# Mutating a minibinder against HypA

The target was the hydrogenase maturation nickel metallochaperone HypA from an unclassified Corynebacterium.

Target sequence: MTEIEYASLIYQAIRPWTSGYTVKTVYVCVGAFRRVDPFKLENAWVYTTFRTRMRGSQLKVQWTDATIECERGHFRVVDINDLEDLDCRFCDSPTIVLSGNELVVSFIDLDGRHICGPIRIED

Starting minibinder, 92 residues: QDFFEDEEEQAEFARDFVSNFLRSRLPSASAFESLLRQIKDEDPAELYKFILEFFTEYVEENPDEEDPEIIEFIEDTIEILKELLEELEEQQ

Structure prediction before any mutation:
């Protein structure tokens, strides 16, 4: 999925919440497992919003590392470029994802108001 | 159909796009190029020319710019835009 496609999903998710207000800034939490370039996504927002009432608003990406943990409490930050083996490096037990799949709007700054998330983005 | 209706719309978008890059956080010139290639337009040459114009205007209007990161980004981006325009010319 491209950064422009992610920006479109974010726009669609927040649109119902922002009716009647001027949107200034949208804060979105994006996890590393999404493989999104935060800078490209923030600038794809200009393209996505250009023909909308949100033109001129900013998107700010809050990055979250990809982390996994086994049942014994061993955890590590995952290198997104090396996904061959996600088992624990200490005990070879299976792991669960603690973070890295986030795609959620955490906060919207409206001129004169705020909306606090989470607003989940359906993908 | 093209995303932009006319040259005025392309110019308005180019101004917004350049302003956002310079205002927020400077990506690499390669990330900038990658994003331009994601924009769905059948004839992006006029868009690229407007973006090139606005970066060139920035340099002319800000002769005292001393931040080497900003200077490098603008120079690299101008060079990339010229290469993209040459590619489009060669397709004709």
């Amino acid at each position: 999925m491209t950064e422009i496609e992610y920006a479109s999903l974010i726009y669609q998710a927040i649109r119902p919440w922002t009716s009647g207000y001027t949107v200034k800034t949208v804060y979105v939490c994006v996890g590393a497992f999404r493989r999104v370039d935060p800078f490209k996504l923030e600038n794809a927002w200009v393209y996505t919003t250009f023909r909308t009432r949100m033109r001129g608003s900013q998107l700010k990406v809050q990055w979250t590392d990809a982390t996994i943990e086994c049942e014994r409490g061993h955890f590590r930050v995952v290198d997104i470029n090396d996904l061959e083996d996600l088992d624990c490096r200490f005990c070879d037990s299976p792991t669960i994802v603690l973070s890295g799949n986030e795609l959620v709007v955490s906060f919207i700054d409206l001129d004169g108001r705020h909306i606090c998330g989470p607003i989940r983005i359906e993908d | 159909q093209d995303f932009f209706e006319d040259e005025e719309e392309q110019a308005e978008f180019a101004r917004d796009f350049v302003s956002n890059f310079l205002r927020s956080r400077l990506p690499s010139a390669s990330a900038f190029e990658s994003l331009l290639r994601q924009i769905k337009d059948e004839d992006p040459a006029e868009l690229y020319k407007f973006i090139l114009e606005f970066f060139t205007e920035y340099v002319e209007e800000n002769p005292d710019e001393e931040d080497p990161e900003i200077i490098e980004f603008i120079e690299d981006t101008i060079e990339i835009l010229k290469e993209l325009l040459e590619e489009l010319e060669e397709q004709q």

Every structure and binding effect described here was a computational prediction, not a measurement.

## Round 1: E5→R/E12→L

Carrying E5→R/E12→L, the binder was predicted to bind about as well as the starting design, which remained the reference. In its first helix, L12 still lay against target F50 but gave up the salt bridge to R55. Loop residue R5 packed against target R51 despite their like charges. Either neither change mattered much or their effects cancelled.

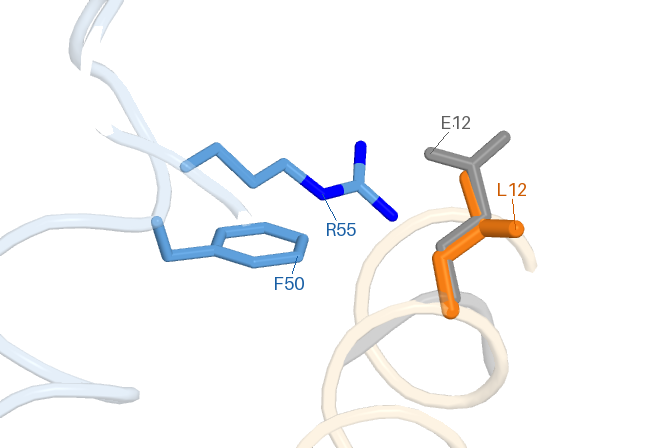
E12→L beside target F50 and R55, with the old side chain gray, the new one orange and target residues blue. Throughout, dashed lines are the polar contacts of just the one model drawn; the text counts only contacts that most of the models share.

## Round 2: N20→D

Given N20→D, predicted binding dropped sharply, and no reliable complex emerged. In the first helix, N20 had hydrogen-bonded to target N43 and touched V46. Aspartate lacks the amide's hydrogen-bond donor and brings a negative charge near target E42, either of which could explain the rejection.

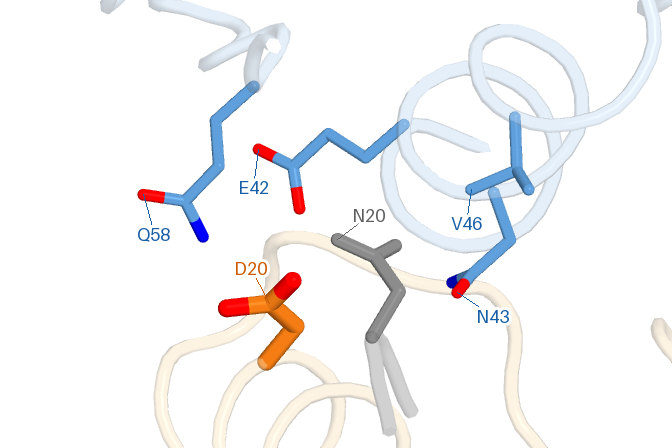
N20→D laid onto the earlier pose, with target E42, N43, V46 and Q58.

## Round 3: P27→F/Q38→K

All told, the P27→F/Q38→K variant was predicted to bind far more weakly and was discarded, its placement uncertain. Loop residue P27 had rested on target F39, while Q38, in the second helix, had hydrogen-bonded to target E3 and the backbone of I4. Either replacing the rigid proline or losing glutamine's amide could have been responsible.

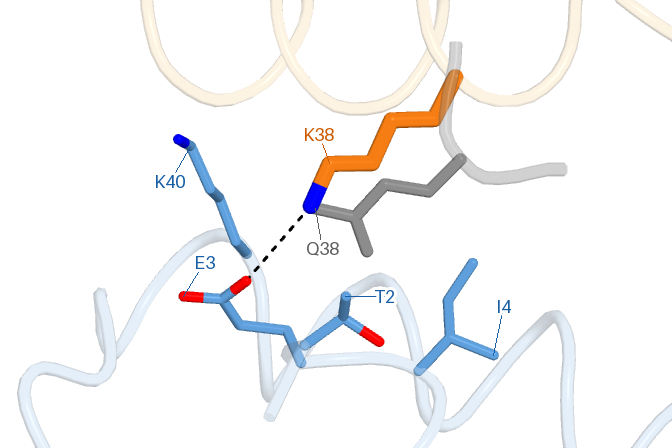
Q38→K with target T2, E3, I4 and K40.

## Round 4: D16→E

With D16→E, the binder was predicted to outperform the reference and replaced it. This first-helix position kept its salt bridge to target R55 and now also packed against F50, plausibly helped by glutamate's extra methylene. Farther away, binder S34 gained packing with target K40, and Q38 a hydrogen bond to the backbone of target E3.

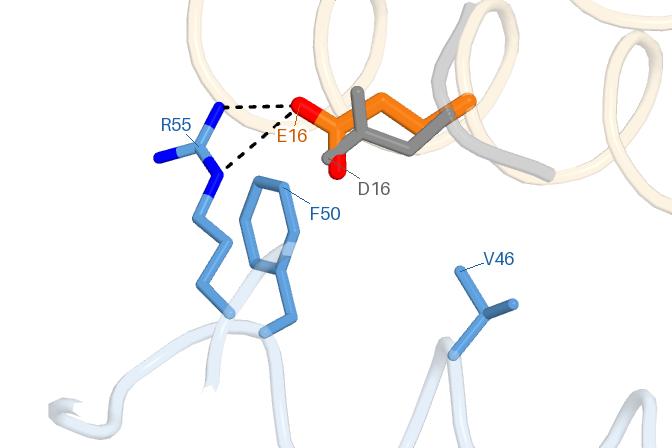
D16→E with target V46, F50 and R55.

## Round 5: F17→L/R25→E

Modelled binding rose with F17→L/R25→E, and both mutations entered the reference. In the first helix, L17 covered target N43 and V46 as phenylalanine had. Loop residue R25 had only grazed target F39, and E25 made no lasting contact.

The surroundings shifted, however. Binder F21 and A31 moved from target N43 and K40, respectively, onto F39. Binder N20 gained a hydrogen bond to the backbone of target E42, while Q38 lost its bond to the E3 backbone. Better coverage of F39 may have helped, but neither mutation could be credited alone.

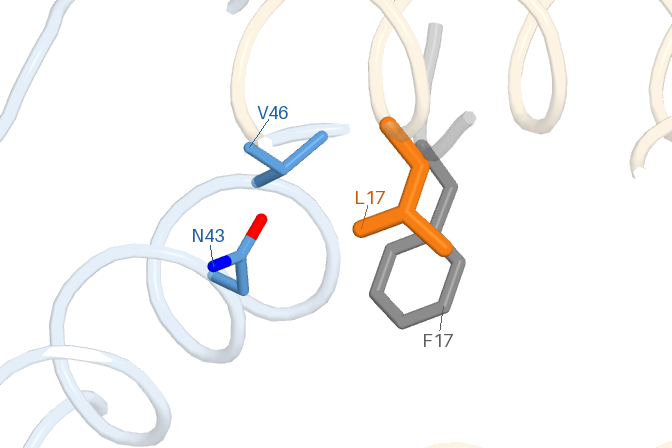
F17→L with target N43 and V46.

## Round 6: F21→H/R23→K

Overall, the F21→H/R23→K variant was expected to bind much more weakly and was set aside. Both positions lay in the first helix. H21 left target F39 to hydrogen-bond with N43, and K23 lost arginine's faint contact with target Q58. Binder F4, F32 and L35 also came away from target F50, F39 and K40, respectively. The new polar bond apparently did not make up for the lost packing.

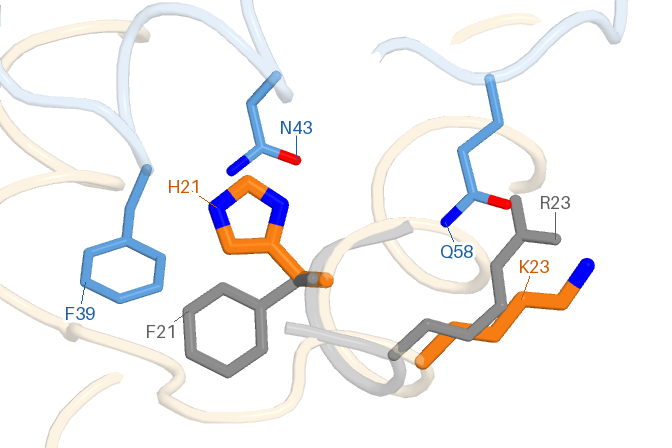
F21→H/R23→K with target F39, N43 and Q58.

## Round 7: L17→V/A31→V

Bearing L17→V/A31→V, the binder fell far below the reference in predicted binding and could not be placed reliably, so neither mutation was kept. Valine might have been too short to reach target N43 and V46 from position 17, or too bulky where A31, in the second helix, met target F39. Its branched side chain also tends to suit helices poorly.

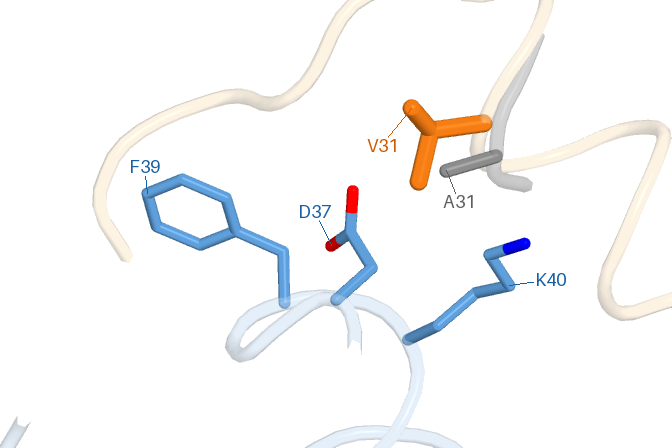
A31→V with target D37, F39 and K40.

## Round 8: S24→Q

Computed binding stayed level with S24→Q, leaving the reference unchanged. Like serine, the glutamine in this loop touched target F39, and it added hydrogen bonds to that residue's backbone and to E42 and N43. Such bonds may gain little when they merely replace bonds to water.

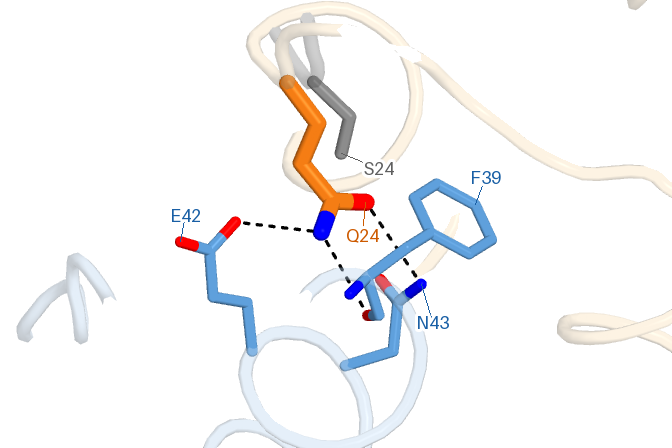
S24→Q with target F39, E42 and N43.

## Round 9: E16→R

On balance, the E16→R variant was predicted to bind far more weakly, gave no dependable structure of the complex, and was dropped. Both aspartate and glutamate here had paired with target R55. Arginine probably turned that attraction into repulsion.

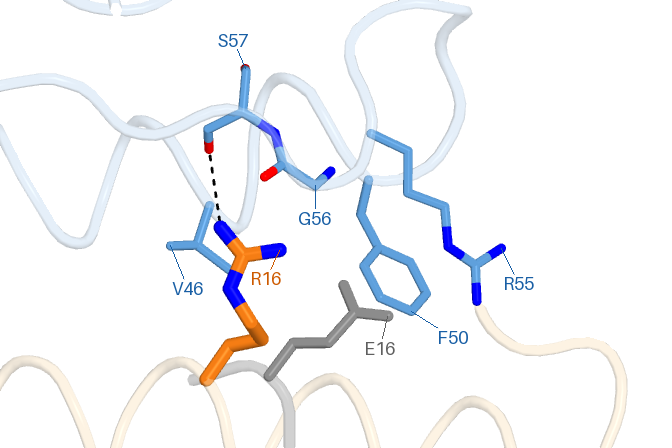
E16→R with target V46, F50, R55, G56 and S57.

## Round 10: K40→M

Carrying K40→M, the binder was predicted to bind much worse than the reference, which stood. The binder's K40, in a loop after the second helix, had hydrogen-bonded through its backbone to target Y47. M40 had no stable contact, although binder Q38 gained a bond to target E3. Methionine has the same backbone, so the effect was presumably indirect, perhaps a shift of the loop.

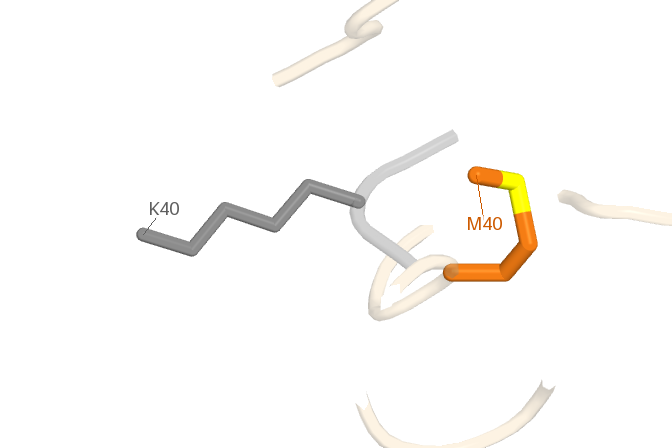
K40→M, with the old binder laid onto the new pose and no target residue near enough to draw.

## Round 11: R23→H/S28→T

Predicted binding declined with R23→H/S28→T, and the pair was not retained. H23 lost the light touch on target Q58, while loop residue T28 brushed target F39 just as serine had. Elsewhere, binder F21 and S24 gained hydrogen bonds to target N43, but L17, F32 and L35 lost packing on target N43, F39 and K40, respectively. As in round 6, replacing R23 coincided with looser packing, though it was never tested alone.

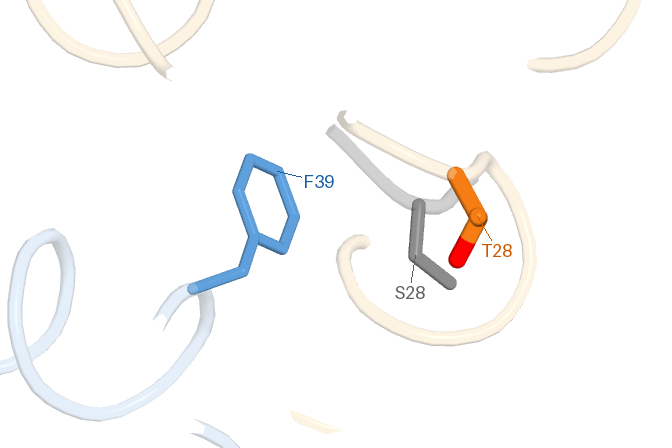
S28→T beside target F39.

## Round 12: F3→L

All told, the F3→L variant was expected to bind no differently, so the reference kept phenylalanine. In the binder's N-terminal loop, leucine preserved the packing against target Y47, F50 and R51 and the backbone hydrogen bond to R51. An aromatic ring seemed unnecessary here.

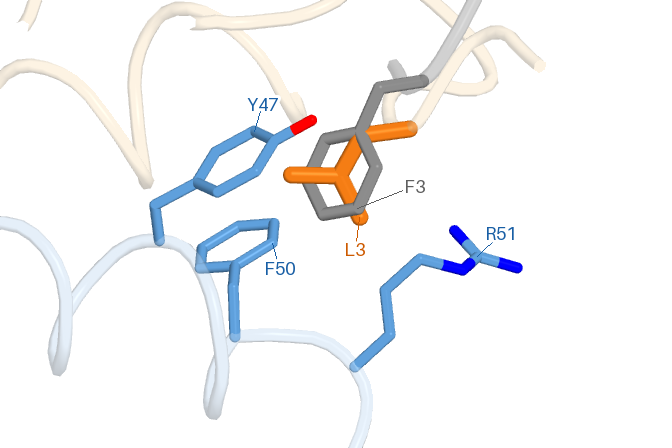
F3→L with target Y47, F50 and R51.

## Round 13: E16→D/F21→Y

With E16→D/F21→Y, the binder roughly matched the reference in predicted binding and did not displace it. Y21 stayed on target F39, and D16 kept both the R55 salt bridge and the F50 contact. Binder E5 lost a salt bridge to target R51, and N20 its bond to the E42 backbone. In this setting, charge at position 16 appeared to matter more than length, unless tyrosine masked a loss.

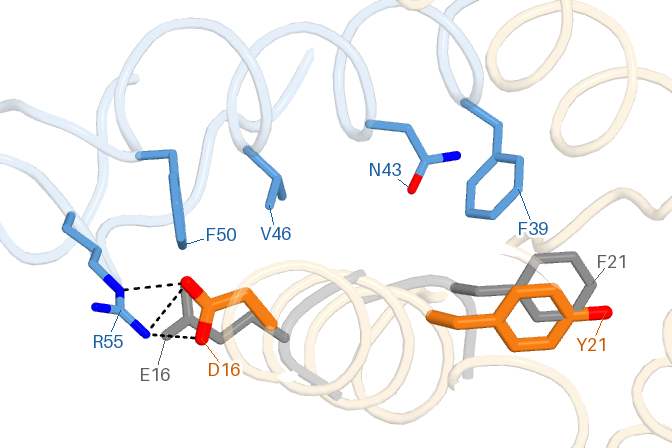
E16→D/F21→Y with target F39, N43, V46, F50 and R55.

## Round 14: F3→L/I39→R

Given F3→L/I39→R, modelled binding fell steeply, no trustworthy pose was found, and the variant was rejected. Since F3→L alone had been neutral, I39→R was the likely cause. The binder's I39, just past the second helix, had leaned on target Y47, where a long, charged side chain probably fitted poorly.

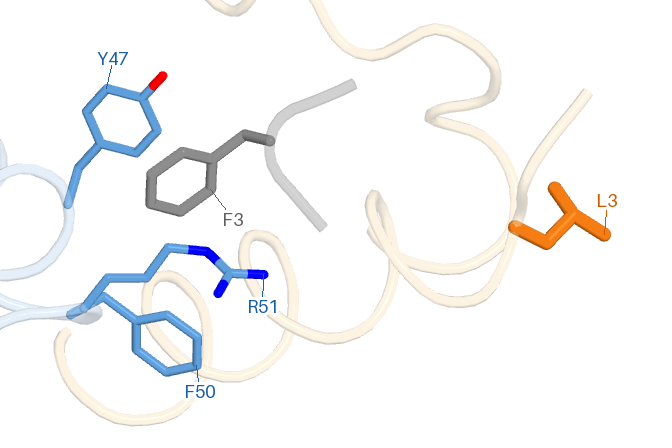
F3→L laid onto the earlier pose, with target Y47, F50 and R51.

## Round 15: F13→D

The F13→D variant was predicted to bind far more weakly, with no convincing bound arrangement, and was abandoned. From the first helix, F13 had covered target V46, Y47 and F50. Aspartate removed that nonpolar surface and would likely have buried a charge against a hydrophobic patch.

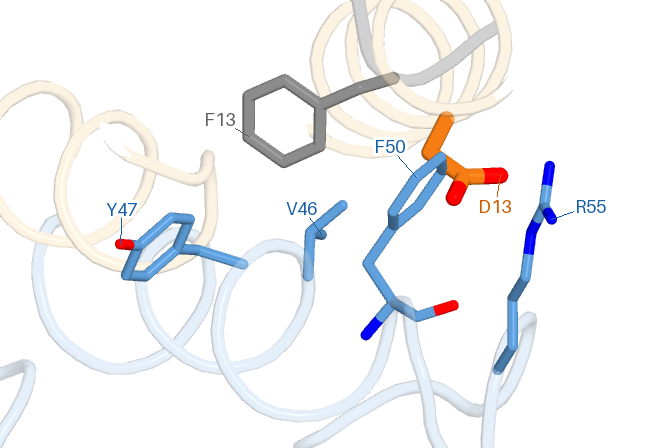
F13→D laid onto the earlier pose, with target V46, Y47, F50 and R55.

## Round 16: F3→I/E9→D

Carrying F3→I/E9→D, the binder was predicted to bind better and became the reference. I3 kept the packing on target Y47 and F50 and the backbone bond to R51, but no longer packed against R51. In the first helix, D9 retained glutamate's F50 contact and R51 salt bridge, while binder E5 lost its bridge to R51. These contacts did not explain the gain, and neither mutation was tested separately.

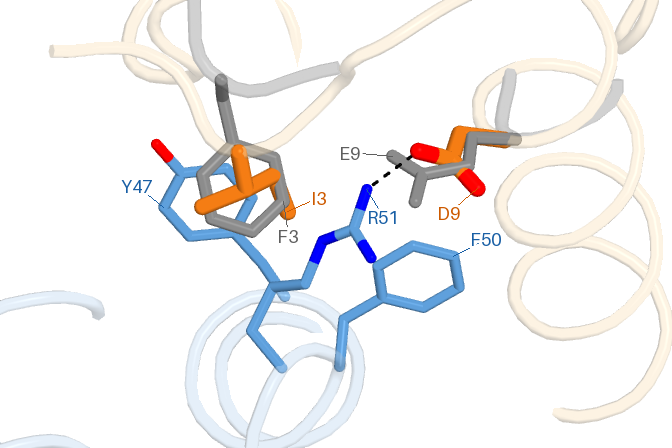
F3→I/E9→D with target Y47, F50 and R51.

## The final design and what HypA favored

The best design combined F3→I/E9→D/D16→E/F17→L/R25→E. It was predicted to bind far better than the start, with a confidently modelled interface.

Final sequence: QDIFEDEEDQAEFARELVSNFLRSELPSASAFESLLRQIKDEDPAELYKFILEFFTEYVEENPDEEDPEIIEFIEDTIEILKELLEELEEQQ

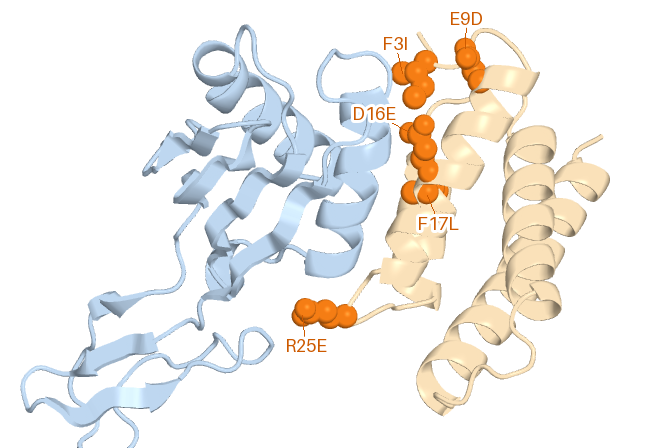
The final complex, with the target pale blue, the binder pale orange and the mutated side chains as orange spheres.

The predictions favored nonpolar cover for the target's helical patch of V46, Y47 and F50: phenylalanine at binder position 13, isoleucine at 39, leucine at 17 and a sizeable hydrophobic residue at 3. Around target F39, they favored phenylalanine or tyrosine at binder 21, supported by P27, A31 and F32, while binder L35 covered target I4, K40, N43 and A44.

Beside the hydrophobic patch, the best design set acidic residues at binder 9 against target R51, and at 12 and 16 against R55, although the bridge from 12 appeared dispensable. The predictions also favored keeping asparagine at binder 20, facing target N43, and lysine at binder 40.

They argued against charges at binder 13 or 39, a positive charge at 16 and a negative one at 20. Replacing R23 or using valine at 17 and 31 also looked risky, though only in paired mutations. Extra hydrogen bonds did not by themselves raise predicted binding, and variants that gained them while losing packing fared worse.